The target is holo-[acyl-carrier-protein] synthase from Bacillales: MIIGTGIDITELERIEKMVQRQSAFVTRILTKNERERYEKLSSRRKVEFLAGRFAVKEAYSKALGTGIGKDFSFQDIEIMNDERGKPYIVTKQPLDASVHVSISHSAHYAIAQVIIERLSS

The starting antibody Fv, with its heavy chain (HC) and light chain (LC) each numbered sequentially: VH: QVQLQQSGPRLVRPSQTLSLTCAISGDSITSSVYSWSWIRQSPSRGLEWLGRTFPRESGGNKYAVSVESRITVNPDTSRNQFTLQLNSVTPEDTALYYCARGFIDDGPDHRIDYWGQGTLVTVSS VL: QSALTQPASVSGSPGQSITISCTGTSSDVGGGYDVHWYQQHPDKAPKVLLYEDDERASGVSSRFSGSKSGNTASLTISGLQAEDQADYHCQSLDSGFDFVFGGGTKLTVL

Structure prediction before any mutation:
Amino acid sequence: MIIGTGIDITELERIEKMVQRQSAFVTRILTKNERERYEKLSSRRKVEFLAGRFAVKEAYSKALGTGIGKDFSFQDIEIMNDERGKPYIVTKQPLDASVHVSISHSAHYAIAQVIIERLSS
Amino acid sequence: QVQLQQSGPRLVRPSQTLSLTCAISGDSITSSVYSWSWIRQSPSRGLEWLGRTFPRESGGNKYAVSVESRITVNPDTSRNQFTLQLNSVTPEDTALYYCARGFIDDGPDHRIDYWGQGTLVTVSS
Amino acid sequence: QSALTQPASVSGSPGQSITISCTGTSSDVGGGYDVHWYQQHPDKAPKVLLYEDDERASGVSSRFSGSKSGNTASLTISGLQAEDQADYHCQSLDSGFDFVFGGGTKLTVL
């Protein structure tokens, strides 16, 4: 049973400008593990990666019906990759539910979708 | 700096299992950034990727279709190493075998950035 | 078998420029997957030379450059030097998420 869905679209140019203007932006959005990967990426891939992670975290909060800030921070949501490179979410407050993530990029945008589902009892 | 040190037998009989070990120093096998691959090289086939392990909480293995029925890559996180097992070998499996560190993400950048020294394995009776 | 096609050999004289091609399909190189290049000297393991189509690895001379168009990537070496004599391999990702290599190109410096 699907109990939540969320989608977010993020402009790469907006993310690039925020990184240039705010020295703390990356450390606010990305967890320590995510920053370790981010720091090894090329300049082009850094913008895509950050935009994608931002979009997933926004989509996740929409799927829960909460906002990031009061009850959830960007640091509470971590996106990892499996052996095929497929993204998945790890949270400090795990749900009794399955969480599904999809990320796509174009030249100008990153988009993320999150679907939360619970097995029927 | 990462270093990959290979070990294992250099001669294997047909139908037996080829087994090689790659020890990692200067990095952790459970890195959130890197995957750990086996690649072989022969004059007739060039470089051929065989499989990789991505040993973390939700990690796993991926194998090339050409060998997936015969291959196992086993991570050993306590010893910071990983092994190749290739079952039912034939003389066509004679090759120079490399372990390697790869880079995995959800984008297009999937590369190999460090290679072991190579182990020539001969399959003959 | 190699999924990517490279010429078996290329030769050039010192100071000249040469280009090595790497041709795939719409399911790999042409599907938006990056192409990486490795240099391999005799009896040595390969080393990354270029990544993400055109980014030079640390310590790699600006004489090495890369490009990609459609299903084909190219490695160009300008100002050939004797130490450039080596095997060159391209690599990409296919739609099944396997790493795929070219057949390799032997560069001879005359």

All structures and outcomes here come from computational prediction, and none is measured in an assay.

## Mutant 1: HC Y34F

With HC Y34F, predicted binding is reduced relative to the starting design. Both rings rest against target K40 from this CDR-H1 position, so the contacts don't explain why losing the hydroxyl hurts.

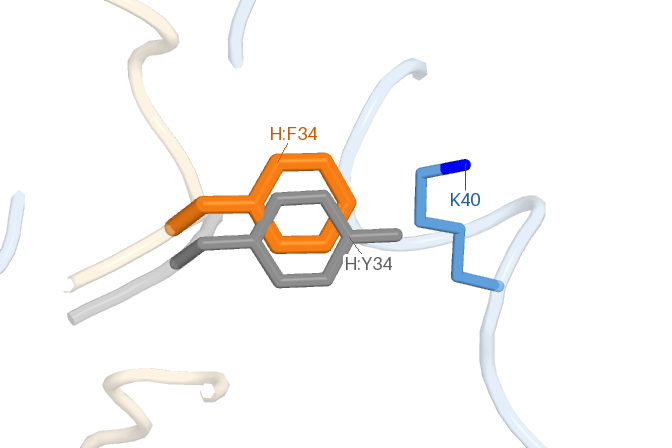
HC Y34F beside target K40, with the old side chain gray, the new one orange and the target blue. These views use one predicted model apiece and draw its polar contacts as dashes; a bond that most other predictions lack is treated as absent in the text.

## Mutant 2: HC G59L

HC G59L is predicted to diminish binding sharply. The CDR-H2 glycine only grazes target E83, and the leucine mutant cannot be placed reliably on the target. The loop may lack room for a side chain, or need glycine's backbone freedom.

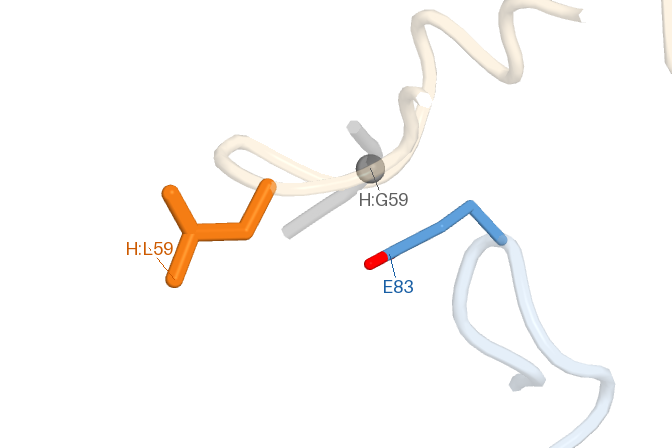
HC G59L laid onto the earlier design's pose, near target E83.

## Mutant 3: HC F103I

Predicted affinity falls steeply with HC F103I. This CDR-H3 phenylalanine lies against target K40 and L41, while isoleucine leaves the docking uncertain. Hydrophobicity alone seems insufficient: a broad ring probably covers this patch better than a short, branched chain.

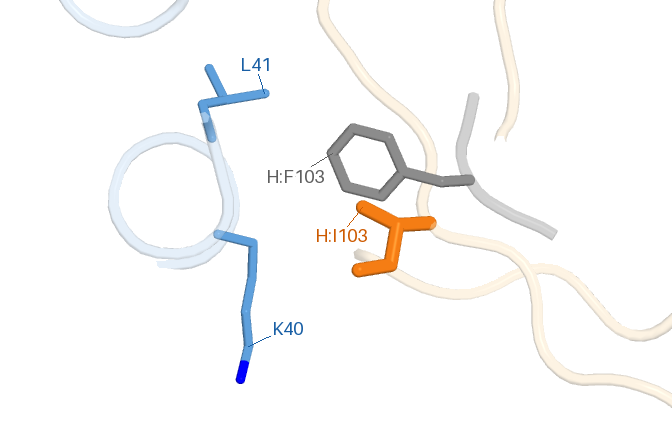
HC F103I with target K40 and L41.

## Mutant 4: HC R56Y and D109I

Given HC R56Y and D109I together, the modelled interface improves, making this the best design so far. In CDR-H2, arginine merely brushes target M80, N81 and Y88, whereas tyrosine settles onto M80, a natural partner for an aromatic ring. HC position 109, in CDR-H3, has no lasting contact before or after.

Elsewhere, HC D106 gains a hydrogen bond to target N81, and the backbone of HC G107 bonds to that of target G85. HC R52, S58 and K62 lose interactions with target E83, Y88 and R84, respectively. Both replacements carry forward, though neither can be credited alone.

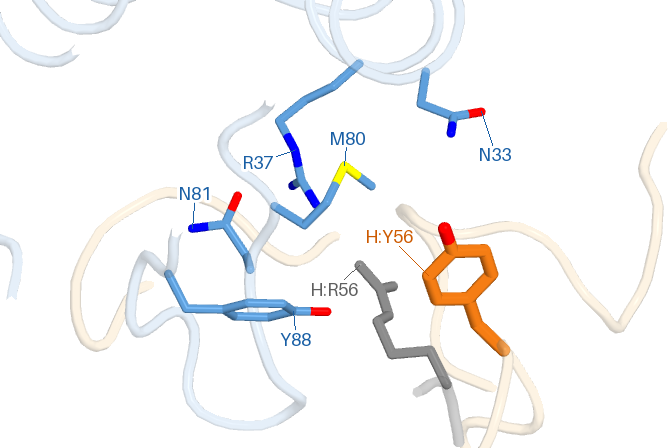
HC R56Y among target residues including M80, N81 and Y88.

## Mutant 5: HC V33S

HC V33S badly underperforms the best design so far in silico. The CDR-H1 valine nestles against target R37 and K40, and serine yields no dependable complex. Arginine and lysine have long nonpolar stems, which likely suit valine better than a small polar group.

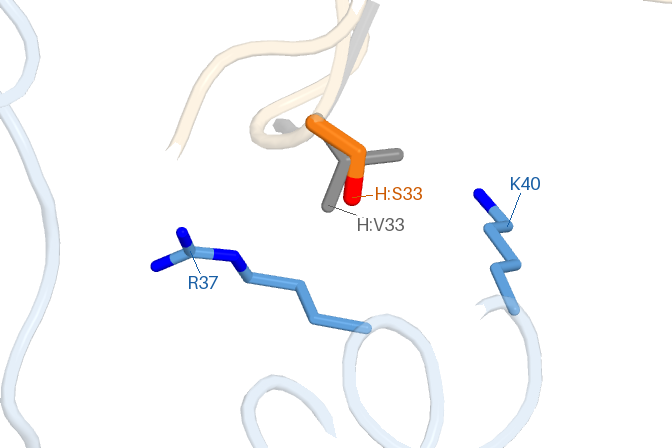
HC V33S next to target R37 and K40.

## Mutant 6: HC R52F

The modelled interface deteriorates with HC R52F. Phenylalanine makes fuller contact with target E83 than the CDR-H2 arginine, which hardly reaches it. That contact may not compensate for losing a positive charge near the glutamate.

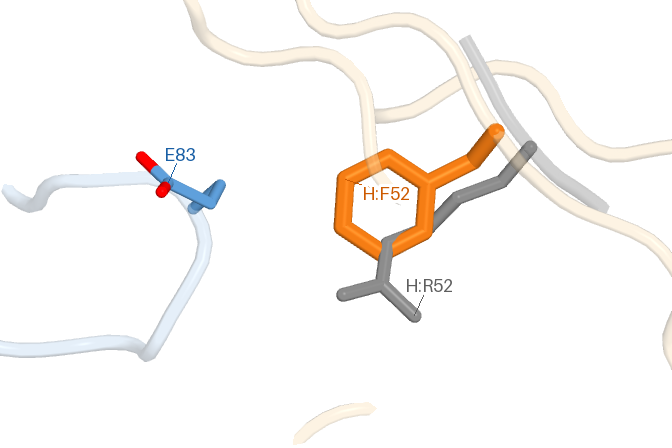
HC R52F alongside target E83.

## Mutant 7: HC D106Q

Predicted binding is greatly reduced by HC D106Q. This CDR-H3 aspartate forms salt bridges with target R45 and R53 and a hydrogen bond to N81, while the mutant has no convincing placement. Glutamine can still hydrogen-bond, so the missing negative charge is the likely problem, perhaps along with the extra length.

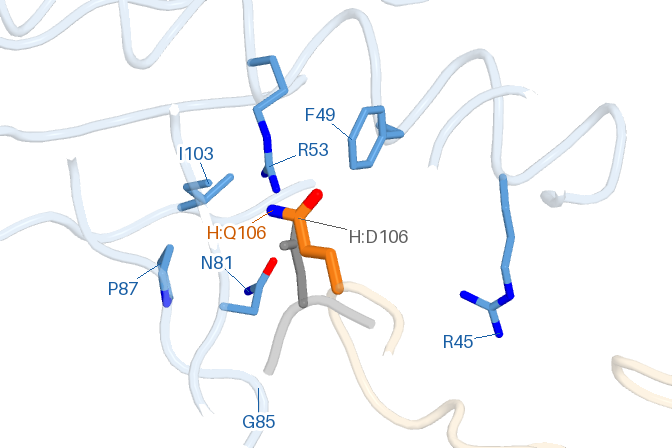
HC D106Q amid target residues including R45, R53 and N81.

## Mutant 8: LC E55Y

LC E55Y is predicted to boost binding and joins the best design so far. The CDR-L2 glutamate leans on target R44 and forms a salt bridge with it. Tyrosine instead sits against target S42 and hydrogen-bonds to the S43 backbone.

LC E52 also gains hydrogen bonds to target S42 and R44, and HC H110 comes to rest on target R84. A close fit along this loop and helix appears to be worth more than the original charge pair.

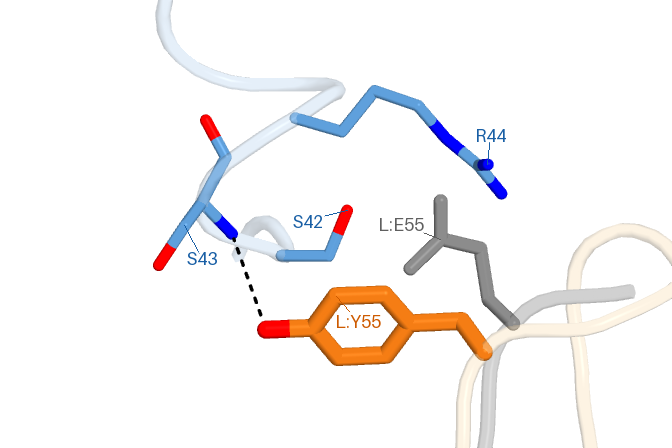
LC E55Y with target S42, S43 and R44.

## Mutant 9: HC H110F

HC H110F leaves predicted binding essentially unchanged, so histidine stays in this CDR-H3 position. Phenylalanine keeps the contact with target R84 but drops the hydrogen bond to the E83 backbone. Other shifts may balance out: HC R52 picks up a bond to that backbone, for example, while LC Y55 loses its bond to target S43.

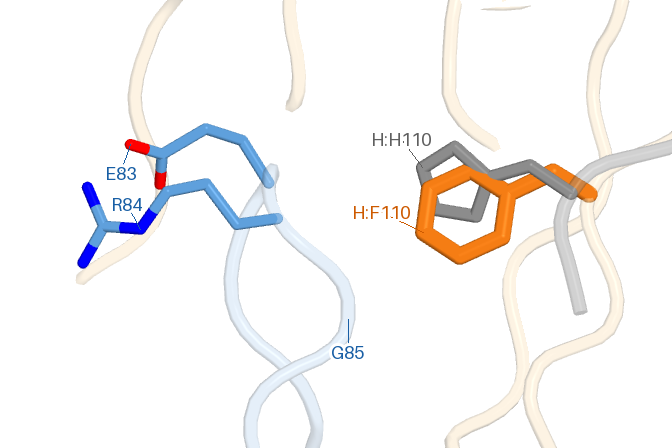
HC H110F near target E83, R84 and G85.

## Mutant 10: HC R52D and I104V

When HC R52D is paired with I104V, predicted affinity falls a long way, and the binding geometry becomes uncertain. Aspartate may repel target E83, which the arginine lightly touches. HC I104, in CDR-H3, hydrogen-bonds to target R37 through its backbone, something valine could in principle also do. The charge reversal is a plausible culprit, but the effects cannot be separated.

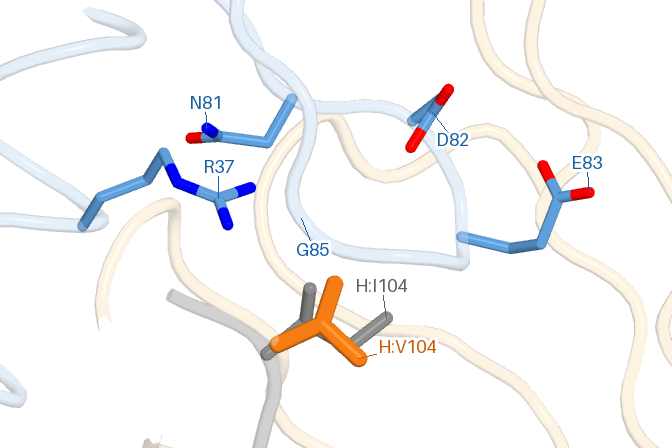
HC I104V with target residues including R37 and E83.

## Mutant 11: HC Y34E and D106Q

Combining HC Y34E with D106Q makes the modelled interface deteriorate severely, leaving no trustworthy pose. The pair removes both the ring against target K40 and the charge facing target R45 and R53. Since HC D106Q is very damaging alone, this says little about glutamate at HC position 34.

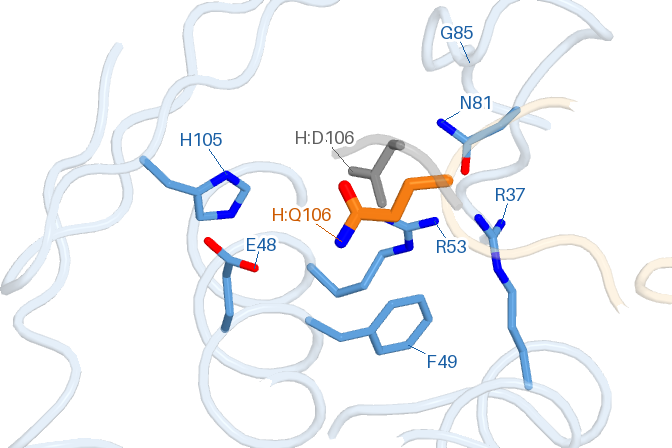
HC D106Q in the double mutant, with target residues including F49, R53 and N81.

## Mutant 12: HC D105G

HC D105G outperforms the best design so far in silico and is carried forward. The CDR-H3 aspartate lies against target R45 in a salt bridge, while glycine only skims target R37, L41, N81 and G85.

Packing grows elsewhere, with HC V33 meeting target E36, HC F103 meeting target R37 and HC D106 meeting target F49. In exchange, HC D106 loses its own bridge to target R45, and HC H110 and LC Y55 lose hydrogen bonds to the target backbone at E83 and S43. Glycine may let the loop seat its other residues more snugly.

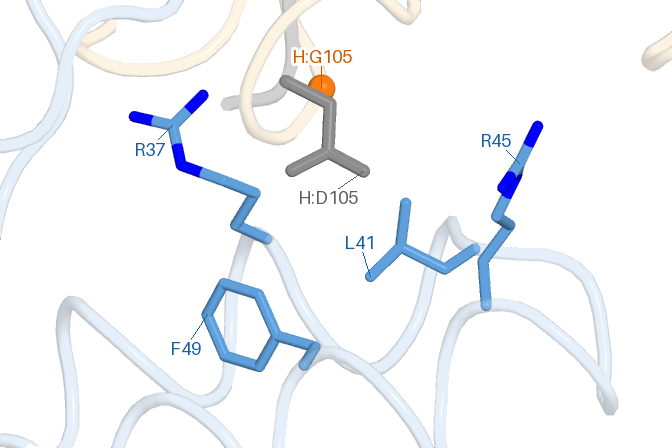
HC D105G with target R37, L41, R45 and F49.

## Mutant 13: HC F54N

For HC F54N, predicted binding is strongly reduced. The CDR-H2 ring presses on target E83, whereas asparagine finds no stable partner. Despite new contacts elsewhere, HC I104 also comes off target E83 and HC G107 loses its bond to target G85. This suggests that the ring helps hold the target loop against CDR-H3.

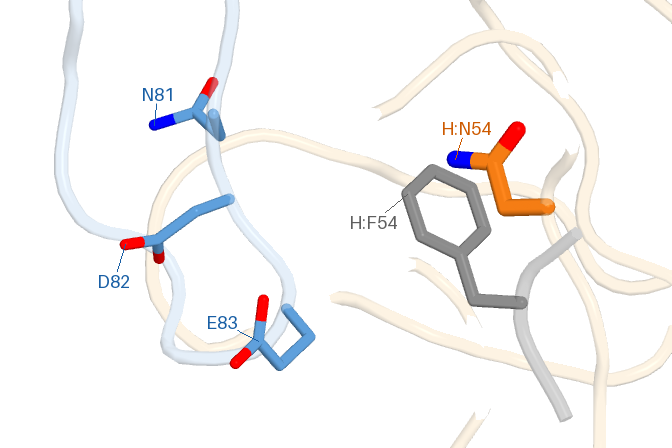
HC F54N beside target N81, D82 and E83.

## Mutant 14: HC Y34F

On the best design so far, HC Y34F leaves predicted affinity about level and is not kept. Either ring again contacts target K40. The same replacement hurts the starting design, so the hydroxyl's value seems to depend on context, in a way the contacts don't reveal.

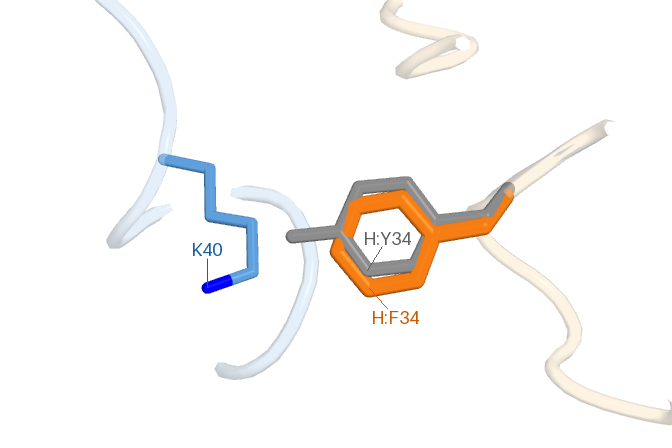
HC Y34F next to target K40.

## Mutant 15: HC H110I

The modelled interface holds roughly steady with HC H110I, and histidine is retained. Isoleucine still lies against target R84 but lacks histidine's hydrogen bond to that residue's backbone. Taken with HC H110F, this suggests that side-chain hydrogen bonding is dispensable here.

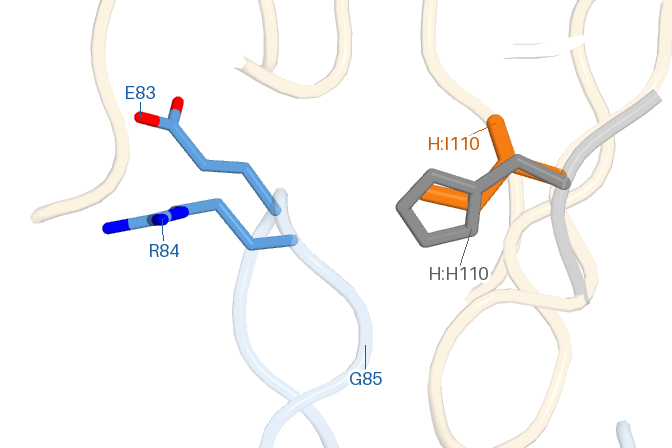
HC H110I with target E83, R84 and G85.

## Mutant 16: HC R52Y

HC R52Y underperforms by a wide margin in silico. Tyrosine turns arginine's glancing touch on target E83 into close contact, but HC F54 and I104 both lose their hold on that residue. The ring may crowd out these neighbours, and like the other replacements tried here, it removes the positive charge.

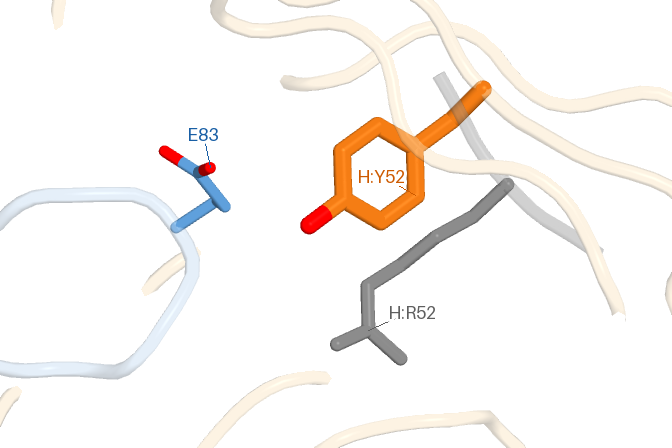
HC R52Y beside target E83.

## Mutant 17: HC V33K

Predicted affinity falls sharply with HC V33K. Valine touches target E36, R37 and K40, whereas lysine keeps E36 and R37, adds a salt bridge to E36 and gives up K40. Target K40 now pairs with HC D113 but also lies near the like-charged HC R111. As with serine, losing a compact nonpolar fit is the probable cost.

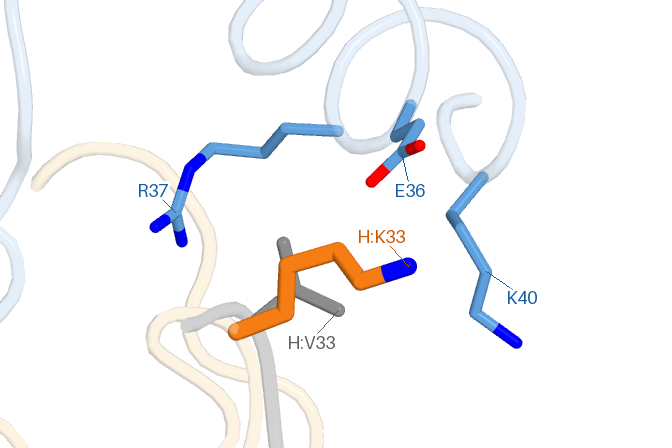
HC V33K with target E36, R37 and K40.

## What this target wants from a binder

The best design overall is mutant 12, which carries HC R56Y, D105G and D109I plus LC E55Y. Its predicted binding is greatly improved over the start.

Its sequence is: VH: QVQLQQSGPRLVRPSQTLSLTCAISGDSITSSVYSWSWIRQSPSRGLEWLGRTFPYESGGNKYAVSVESRITVNPDTSRNQFTLQLNSVTPEDTALYYCARGFIGDGPIHRIDYWGQGTLVTVSS VL: QSALTQPASVSGSPGQSITISCTGTSSDVGGGYDVHWYQQHPDKAPKVLLYEDDYRASGVSSRFSGSKSGNTASLTISGLQAEDQADYHCQSLDSGFDFVFGGGTKLTVL

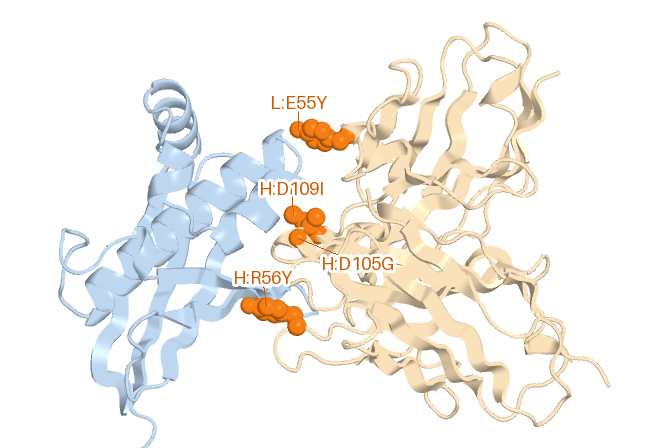
The final complex, with the target pale blue, the binder pale orange and side chains that differ from the start as orange spheres.

The predictions favor a compact nonpolar side chain at HC 33 and aromatic rings at HC 34 and 103, covering the target around R37, K40 and L41. They also favor aspartate at HC 106, facing target R53 and N81, with glycine beside it at HC 105. Around target E83, the preferred residues are phenylalanine at HC 54, arginine at HC 52 and glycine at HC 59.

Tyrosine at LC 55 suits the target stretch from S42 to R44. Tyrosine at HC 56 fits against target M80, although its benefit is seen only together with HC D109I. HC 110 is more tolerant, accepting histidine, phenylalanine or isoleucine against target R84.

The same predictions argue against neutralizing HC D106, removing the rings at HC 54 or 103, adding bulk at HC 59, or placing an aromatic at HC 52 or a polar residue at HC 33. Although this site is rich in arginine, salt bridges alone are a poor guide: LC E55Y and HC D105G each give up charge pairing, and predicted affinity rises with both.